Scientist: The target is a SnoaL-like domain-containing protein from Gammaproteobacteria: MLAKHNNSTYKQHNRNLPDKMTGLVGFLQEFVEDYPEYSYDVKRILVDGDFVIFHSHATLFKDDRGNGQKGMNIIDTWKVENGHIVEHWDSIQALDGFMRFYSQVSGGTIRNDNGVF

The starting binder is an antibody Fv, numbered sequentially along each chain: VH: DVQLQESGPSLVKPSQTLSLTCSVTGDSRTSRFVSWIRKFPGNRLEYMGYVFLRRSTQYNPSLKSRISITRDTSKNQYYLDLNSVTTEDTATYYCANLDFDYWGQGTLVTVSA VL: DIVLTQSPATLSVTPGNSVSLSCRASQSVDEYLHWYQQKSHESPRLLIKFTNERVSGIPSRFSGSGSGTDFTLSINSVETEDFGMYFCQQLSANHNTFGGGTKLEIK

Co-folded model of the target and the binder:
């Protein structure tokens, strides 16, 4: 997912993440330190011109892998130009109590102003 | 199989900083996200804020200028610092996990001259 | 901020009877409303999460209902161990708040 990138031209559209690729990478590094069993299971990939869309099942714990009642249902949209990722959007549906509480307790923090569309 | 336990001083003078520790023992899916809640005399509960990951925090706006919640990952401890306390900060302080199904026993802190 | 108003403030009941406790939100909180019991000198105990989902180990005489702005905790056939304080909590957005509580006491 973190293909070749150029930090200066990358825009983050998930408002809860810091902008730029360094913001995304930093968040993911901290996240996997706490949840080393994190899994991003790609279910389908769709391509339309410069856009790539991943529909994935993400789980934080090994025992939850493959269980559709656990983790997150994620859509990630990436825009690619000349082999570089330049923009990212996501949509996340919480599937279990852990993620439902997390999304409600934490989901109002705005960390960039790029807009969600 | 997860326990949270608050510790710290039971008496703090006005204008000082109230510092509490939440020690987490056991391993659970939800124990790495810790919230602080307090109960005032008269049974009013107030959510104070949380810490997640290294520095992902969110604080009750009414406390924003005075509160800091931090984490020591090596000790599995979470810290509440509340600056410039007054007698209105007298309360029982609790820590809780993400799902709010595990709470510490609470620690009464009295702010008095 | 979202204000949760609990009523009545005190509810006296004879054991064996059923009661309903009310929590009203100043604006919609969807289904993100949780119920707690707190007995004297104890920590809060989560009873019902997300309006109507009973937590594992909570007796079936406890149930939750409602949506949006109006929520109810029902206790069928109140037992002596049920007396104490009951709080509602909303987790909508950044403004996690609690209601003022209802004291359930023996009549």
């Amino acid at each position: 997912m973190l293909a070749k990138h150029n930090n200066s031209t990358y825009k983050q559209h998930n408002r809860n993440l810091p902008d730029k690729m360094t913001g995304l990478v930093g968040f993911l590094q901290e996240f996997v330190e706490d949840y080393p069993e994190y899994s991003y299971d790609v279910k389908r990939i769709l391509v339309d011109g410069d856009f790539v869309i991943f529909h994935s099942h993400a789980t934080l714990f090994k025992d939850d892998r493959g269980n559709g009642q656990k983790g997150m249902n994620i859509i990630d949209t990436w825009k690619v130009e000349n082999g570089h990722i330049v923009e990212h959007w996501d949509s996340i549906q919480a599937l279990d109590g852990f993620m439902r509480f997390y999304s409600q307790v934490s989901g109002g923090t705005i960390r960039n102003d790029n807009g969600v569309f | 199989d997860v326990q949270l336990q608050e510790s710290g001083p039971s008496l703090v003078k006005p204008s000082q900083t109230l510092s509490l520790t939440c020690s987490v023992t056991g391993d659970s899916r939800t124990s790495r996200f810790v919230s602080w809640i307090r109960k005032f005399p008269g049974n009013r509960l107030e959510y104070m804020g949380y810490v997640f990951l290294r520095r992902s925090t969110q604080y009750n706006p009414s406390l924003k200028s005075r509160i800091s919640i931090t984490r020591d990952t090596s000790k599995n401890q979470y810290y509440l610092d509340l600056n410039s306390v007054t007698t209105e900060d007298t309360a029982t302080y609790y820590c809780a996990n993400l799902d709010f199904d595990y709470w510490g026993q609470g620690t009464l802190v009295t702010v008095s001259a | 901020d979202i204000v949760l108003t609990q009523s009545p403030a005190t509810l006296s009941v004879t054991p064996g009877n059923s009661v309903s406790l009310s929590c009203r939100a100043s604006q919609s909180v969807d289904e993100y409303l949780h119920w707690y019991q707190q007995k004297s000198h104890e920590s809060p105990r989560l009873l019902i999460k997300f309006t109507n989902e009973r937590v594992s180990g909570i007796p079936s005489r406890f149930s939750g209902s409602g949506s949006g702005t109006d929520f109810t905790l029902s206790i069928n056939s109140v037992e002596t161990e049920d007396f104490g304080m009951y709080f509602c909590q909303q987790l909508s957005a950044n403004h996690n708040t609690f209601g003022g509580g209802t004291k359930l006491e023996i009549k």

Where do they meet?

Colleague: Mainly on two target helices. One presents Phe27, Phe31 and the acidic Glu30, Glu33 and Asp34 to the heavy chain. The other presents Phe98, Arg100, Phe101, Tyr102, Gln104 and Val105, and meets both chains. All structures and binding changes here come from computer prediction, with nothing measured in the lab. I'll always mark antibody residues as heavy or light; the rest are the target's.

Scientist: What does light F50H do?

Colleague: Predicted affinity is much lower. Light Phe50, in CDR-L2, rests against target Arg100 and Phe101. Histidine is smaller and more polar, which may weaken that packing in these surroundings, but the candidate has no reliable pose to inspect.

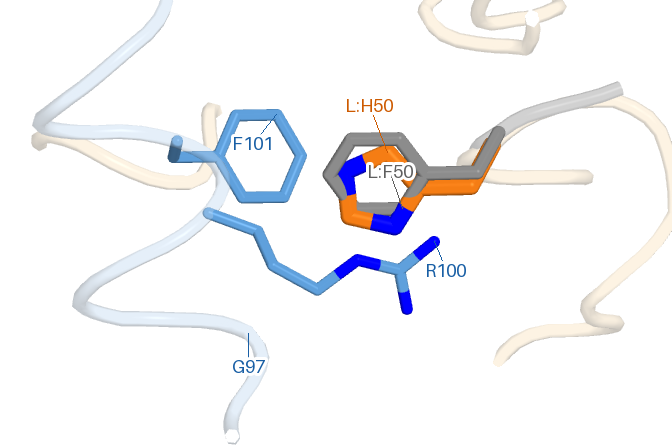
Light F50H laid onto the earlier pose near Gly97, Arg100 and Phe101, with the old side chain gray, the new one orange and target residues blue. Throughout, dashed lines are the polar contacts of just the one model drawn; a bond that most other predictions lack is treated as absent in the text.

Scientist: And heavy S56A?

Colleague: Predicted affinity is essentially unchanged, so the starting design stays. Either residue only grazes target Arg111 from CDR-H2, suggesting that the serine hydroxyl contributes little.

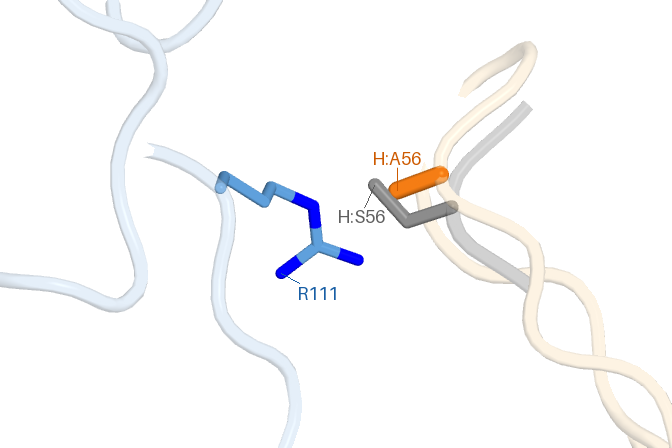
Heavy S56A beside target Arg111.

Scientist: What about reversing a charge with heavy R32D?

Colleague: That gives far lower predicted affinity. Heavy Arg32, in CDR-H1, lies against target Asp34 and hydrogen-bonds to its backbone. Aspartate bonds to and packs against Tyr35 instead, while CDR-H2 loses contact with Glu30, Phe31 and Ser106. A negative charge probably sits poorly beside this acidic helix.

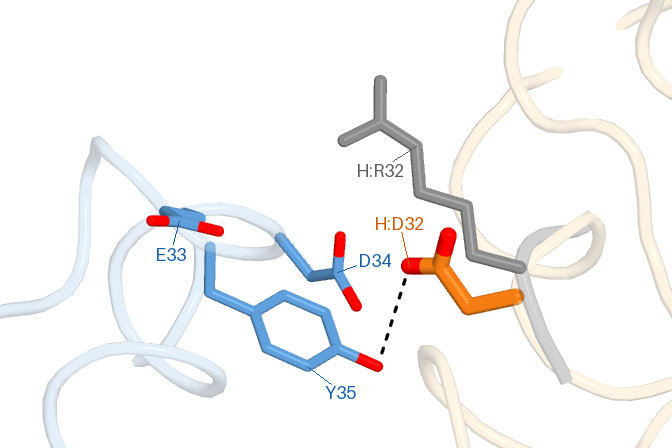
Heavy R32D with target Glu33, Asp34 and Tyr35.

Scientist: How does heavy Y50K + R54L + D99Y fare?

Colleague: Predicted affinity is much lower, and no dependable pose emerges. Originally, heavy Tyr50 covers target Val105 and Ser106, heavy Arg54 forms a salt bridge with Glu33, and heavy Asp99 touches Phe101. Leucine cannot keep that bridge, and lysine brings charge toward a hydrophobic spot, but the effects cannot be separated.

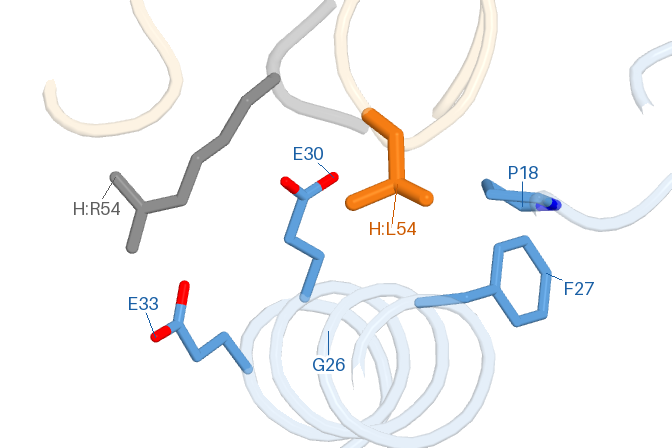
Heavy R54L laid onto the earlier pose near target Phe27, Glu30 and Glu33.

Scientist: What happens with heavy S56T?

Colleague: Predicted affinity is higher, making this the best design so far. Serine brushes only target Arg111, whereas threonine also brushes Phe27 and Glu30. Its branched shape may fill this edge better than serine or alanine. Such faint contacts explain little, though, and heavy Arg32 loses its bond to the Asp34 backbone.

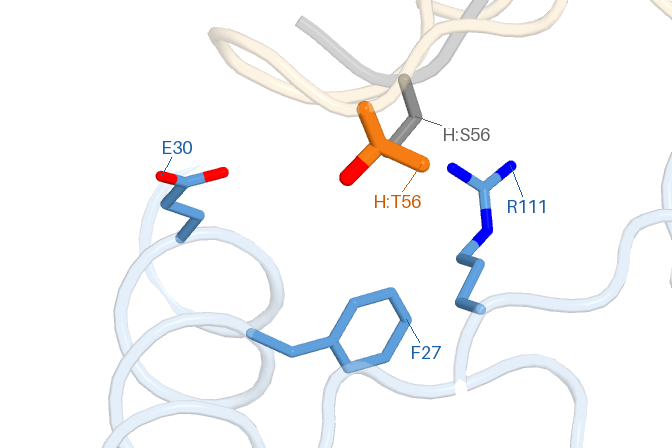
Heavy S56T among target Phe27, Glu30 and Arg111.

Scientist: With that in place, what about light E31D?

Colleague: Predicted affinity is higher again, and this change is carried forward too. The glutamate in CDR-L1 has no consistent partner, but aspartate forms a salt bridge with target Arg100. The shorter side chain presumably positions the same charge better. Heavy Arg32 also regains its backbone bond, although some heavy-chain aromatic packing is lost.

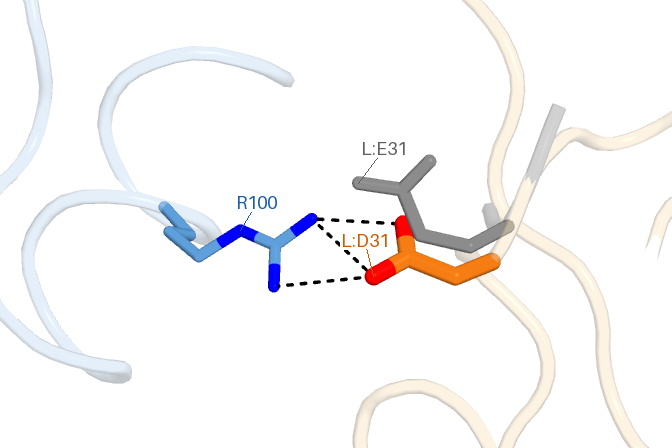
Light E31D beside target Arg100.

Scientist: And light S92N, in CDR-L3?

Colleague: It has lower predicted affinity than the best design so far. Both residues merely skim target Gln104, so the larger amide gains nothing. Across the interface, heavy Tyr50 loses a hydrogen bond to the Val105 backbone, but the local contacts don't explain why.

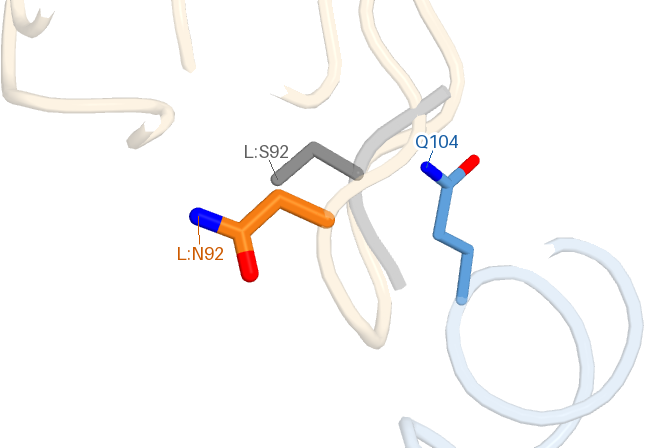
Light S92N beside target Gln104.

Scientist: What does heavy D99G do in CDR-H3?

Colleague: Predicted affinity comes out lower. Aspartate packs against target Phe101, and glycine hardly reaches it. Removing the side chain gives up contact surface and may also loosen the loop.

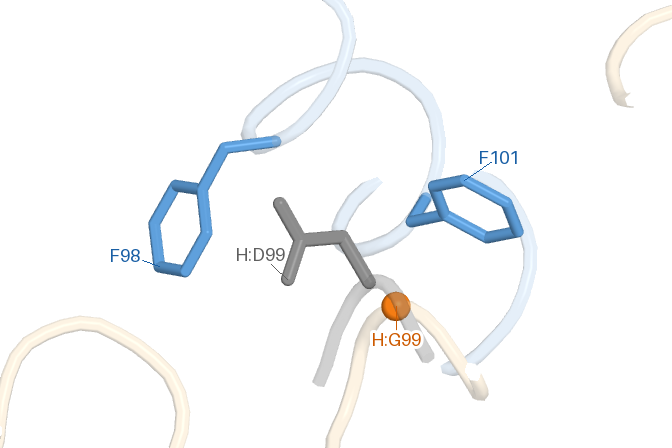
Heavy D99G near target Phe98 and Phe101.

Scientist: Light Y32F removes just a hydroxyl. How does that go?

Colleague: The candidate's predicted affinity is lower. Light Tyr32, in CDR-L1, contacts target Arg100 and Gln104, while phenylalanine keeps only Gln104 here. The polar tip may suit these polar neighbors, though no hydrogen bond from it is evident.

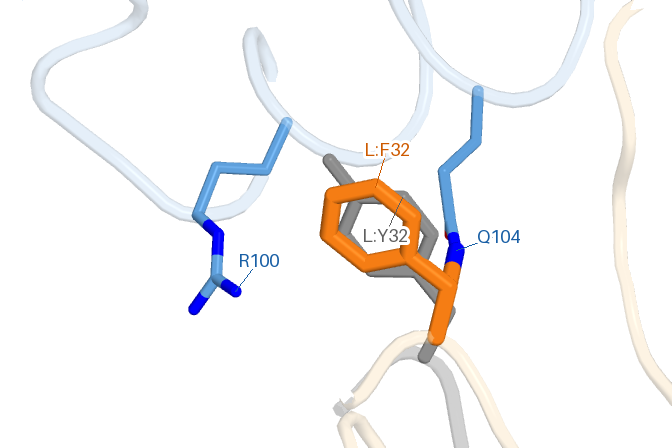
Light Y32F with target Arg100 and Gln104.

Scientist: What about heavy R54K + L98D + D99P?

Colleague: Together they give much lower predicted affinity. Lysine keeps the salt bridge to target Glu33 and bonds to Glu30, and proline still touches Phe101. Heavy Leu98, however, nestles among Phe98, Phe101, Tyr102 and Val105, and aspartate retains only Phe98. Putting charge into that hydrophobic cluster is a likely cost, though it isn't tested alone.

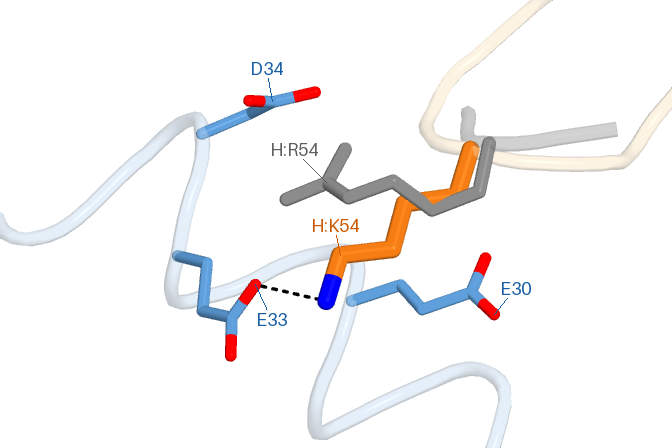
Heavy R54K with target Glu30, Glu33 and Asp34.

Scientist: And heavy L98A + light Y32L + light F50L?

Colleague: Predicted affinity is far lower. All three side chains shrink. Heavy Ala98 reaches only target Phe101, light Leu32 keeps Gln104 but loses Arg100, and light Leu50 gives up Gly97 and Phe101 while scarcely meeting Arg100. The combination appears to leave this helix poorly covered.

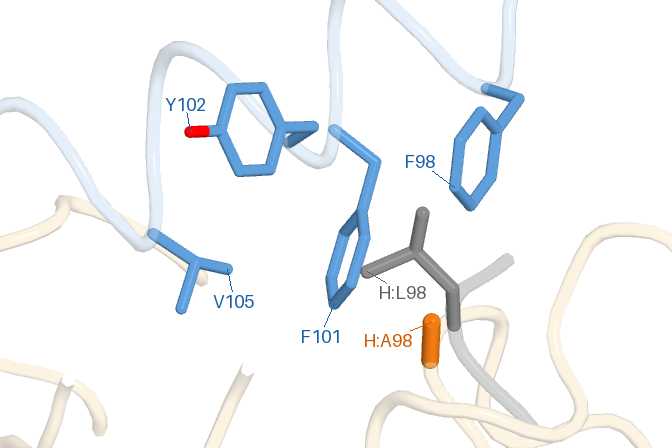
Heavy L98A facing target Phe98, Phe101, Tyr102 and Val105.

Scientist: How about heavy F52L + heavy L53Y + light L91I?

Colleague: This candidate is much lower in predicted affinity. In CDR-H2, heavy Phe52 spans target Tyr102, Val105 and Ser106, while leucine reaches only Ser106. Heavy Tyr53 trades Glu30 for Phe31 and Asp34 and hydrogen-bonds to Tyr102. Light Ile91 keeps leucine's contacts with Phe101 and Gln104. The new hydrogen bond may not make up for the lost aromatic packing.

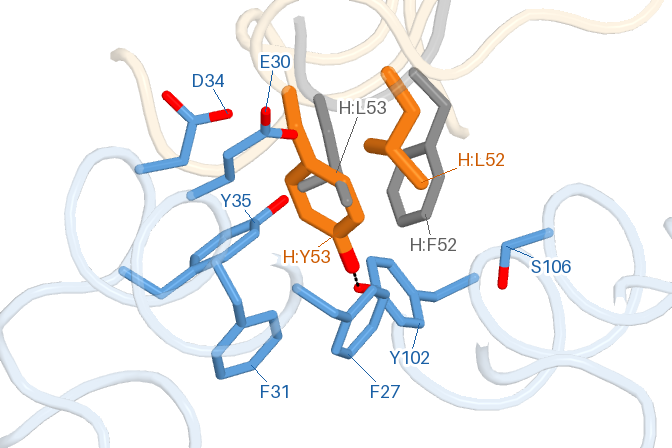
Heavy L53Y + F52L near target Phe27, Phe31, Asp34, Tyr102 and Ser106.

Scientist: What does heavy Y50H give?

Colleague: Lower predicted affinity. Like tyrosine, histidine packs against target Val105 and bonds to its backbone, so the direct contacts don't explain the drop. A shorter ring making the same bond might shift the fit, since heavy Phe52 loses Val105 and heavy Arg32 loses its Asp34 bond.

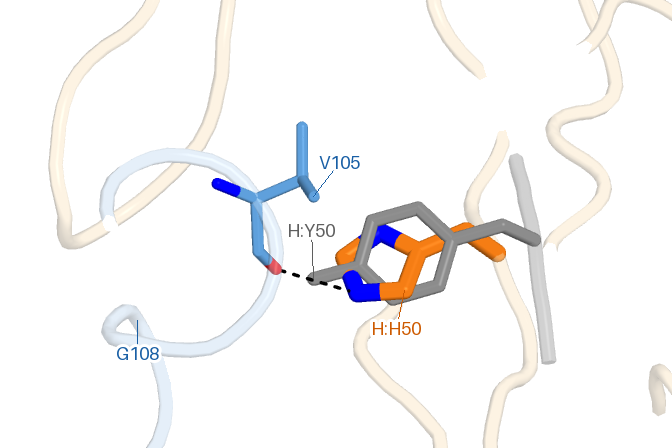
Heavy Y50H near target Val105 and Gly108.

Scientist: And light D31T + F50M + L91F?

Colleague: Predicted affinity ends up much lower. Light Thr31 lacks the salt bridge to target Arg100, light Met50 makes no lasting contact, and light Phe91 keeps Phe101 but loses Gln104. Each gives something up along the same helix, so the blame may be shared.

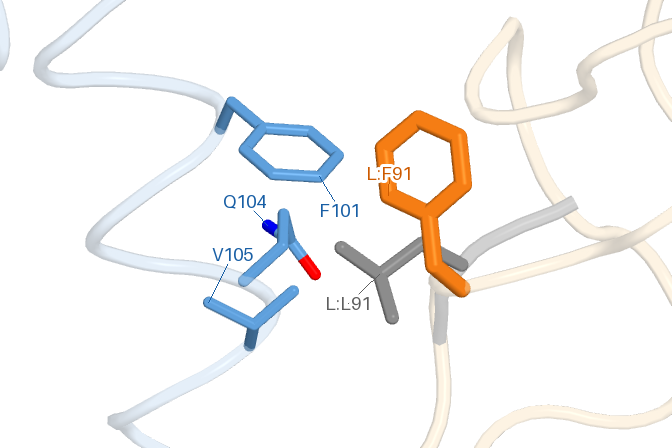
Light L91F with target Phe101, Gln104 and Val105.

Scientist: What about heavy F33L + heavy R54H + light Y32F?

Colleague: Here predicted affinity is far lower. Heavy Leu33 still meets target Val105, and light Phe32 touches both Arg100 and Gln104 this time. Heavy His54 stays against Glu30 but loses the Glu33 salt bridge, plausibly because histidine is shorter and mostly uncharged. Nearby, heavy Thr56 loses the Thr109 packing and Arg111 hydrogen bond it has in the best design so far. Light Y32F is unfavorable alone, so the lost bridge need not be the whole cause.

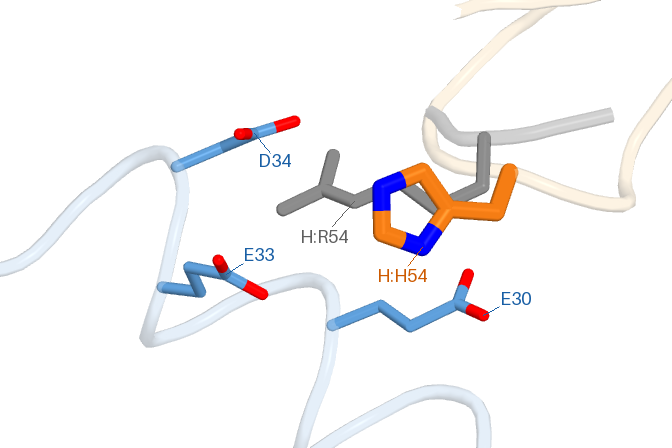
Heavy R54H with target Glu30, Glu33 and Asp34.

Scientist: What happens with heavy L98Y?

Colleague: Predicted affinity is much lower. Tyrosine keeps target Phe98 and Phe101 but loses leucine's contacts with Tyr102 and Val105. A larger side chain thus reaches less of the cluster, probably because its rigid ring fits badly.

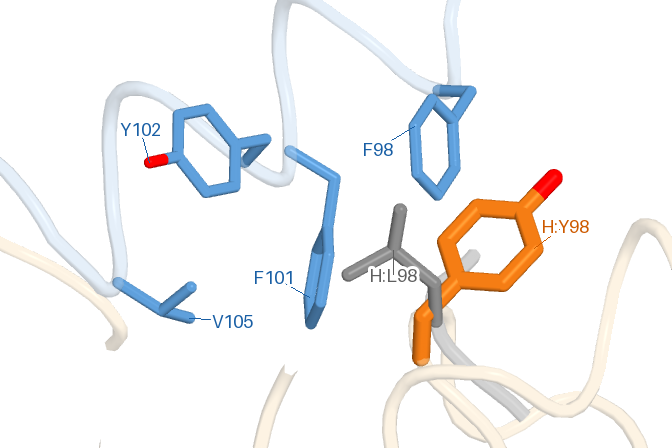
Heavy L98Y among target Phe98, Phe101, Tyr102 and Val105.

Scientist: And heavy S28T, in CDR-H1?

Colleague: Predicted affinity is lower for this one. Serine lightly touches target Asp34, Tyr35 and Phe61, while threonine has no stable contact. Neighboring heavy Arg29 switches its salt bridge from Asp64 to Asp63 and leaves Phe98, suggesting that the added methyl disturbs the loop.

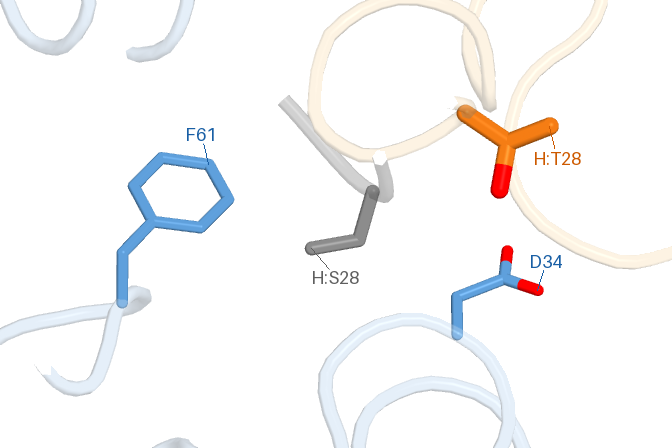
Heavy S28T near target Asp34 and Phe61.

Scientist: How does heavy L98M + light F50H + light L91N fare?

Colleague: Predicted affinity is higher, and it becomes the best design so far. Flexible, hydrophobic heavy Met98 keeps target Phe98, Phe101, Tyr102 and Val105. Light His50 preserves phenylalanine's contacts with Gly97, Arg100 and Phe101. Light Asn91 exchanges packing on Phe101 and Gln104 for a backbone hydrogen bond with Gln104, and light Ser92 gains one too. Those bonds may help, but no single change can take the credit. Light F50H alone is strongly unfavorable in the starting design, so its effect seems to depend on its surroundings.

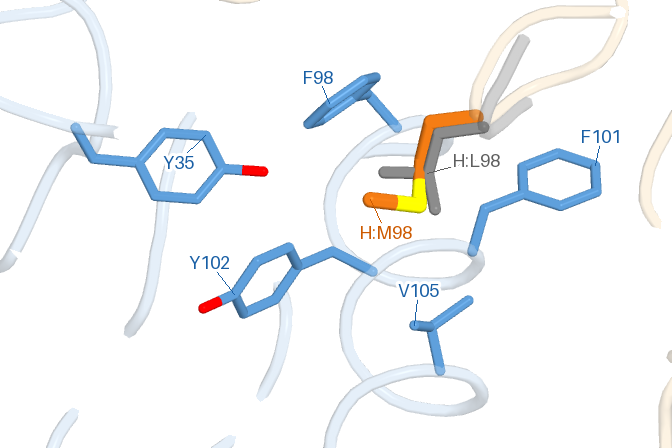
Heavy L98M among target Tyr35, Phe98, Phe101, Tyr102 and Val105.

Scientist: Which design is best overall?

Colleague: That one, carrying heavy S56T + L98M and light E31D + F50H + L91N. Its predicted affinity is far higher than the starting design's, and its interface is modelled with confidence. Its sequence is: VH: DVQLQESGPSLVKPSQTLSLTCSVTGDSRTSRFVSWIRKFPGNRLEYMGYVFLRRTTQYNPSLKSRISITRDTSKNQYYLDLNSVTTEDTATYYCANMDFDYWGQGTLVTVSA VL: DIVLTQSPATLSVTPGNSVSLSCRASQSVDDYLHWYQQKSHESPRLLIKHTNERVSGIPSRFSGSGSGTDFTLSINSVETEDFGMYFCQQNSANHNTFGGGTKLEIK

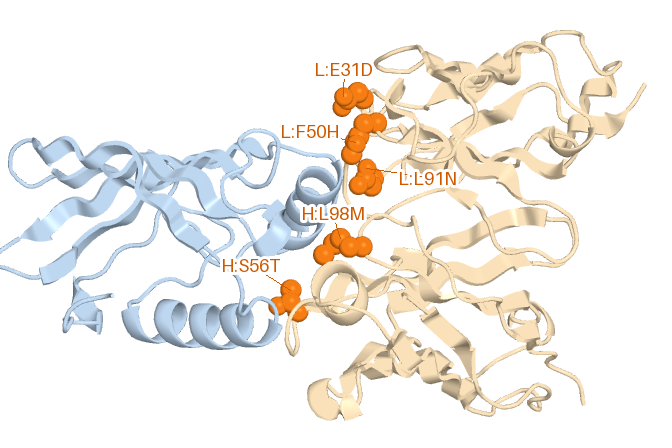
The whole final complex, with the target pale blue, the binder pale orange and side chains that differ from the start as orange spheres.

Scientist: So what does this target want from a binder?

Colleague: The predictions favor close packing around target Phe98, Phe101, Tyr102 and Val105. That means leucine or methionine at heavy 98, tyrosine at heavy 50, probably an aromatic at heavy 52, and aspartate over glycine at heavy 99.

They also favor matching charges. Heavy Arg32, Arg54 and framework Arg71 face the acidic helix, heavy Arg29 pairs with Asp64, and light Asp31 pairs with Arg100. Light Tyr32 and a ring at light 50 cover Arg100, with histidine favored only in the final combination, where light Asn91 and Ser92 bond to Gln104. At the edges, the preferences are threonine at heavy 56 and serine at heavy 28 and light 92.

They argue against an acid at heavy 32 and tyrosine at heavy 98. Combined changes also caution against making heavy 98 tiny or charged, or removing the positive charge at heavy 54.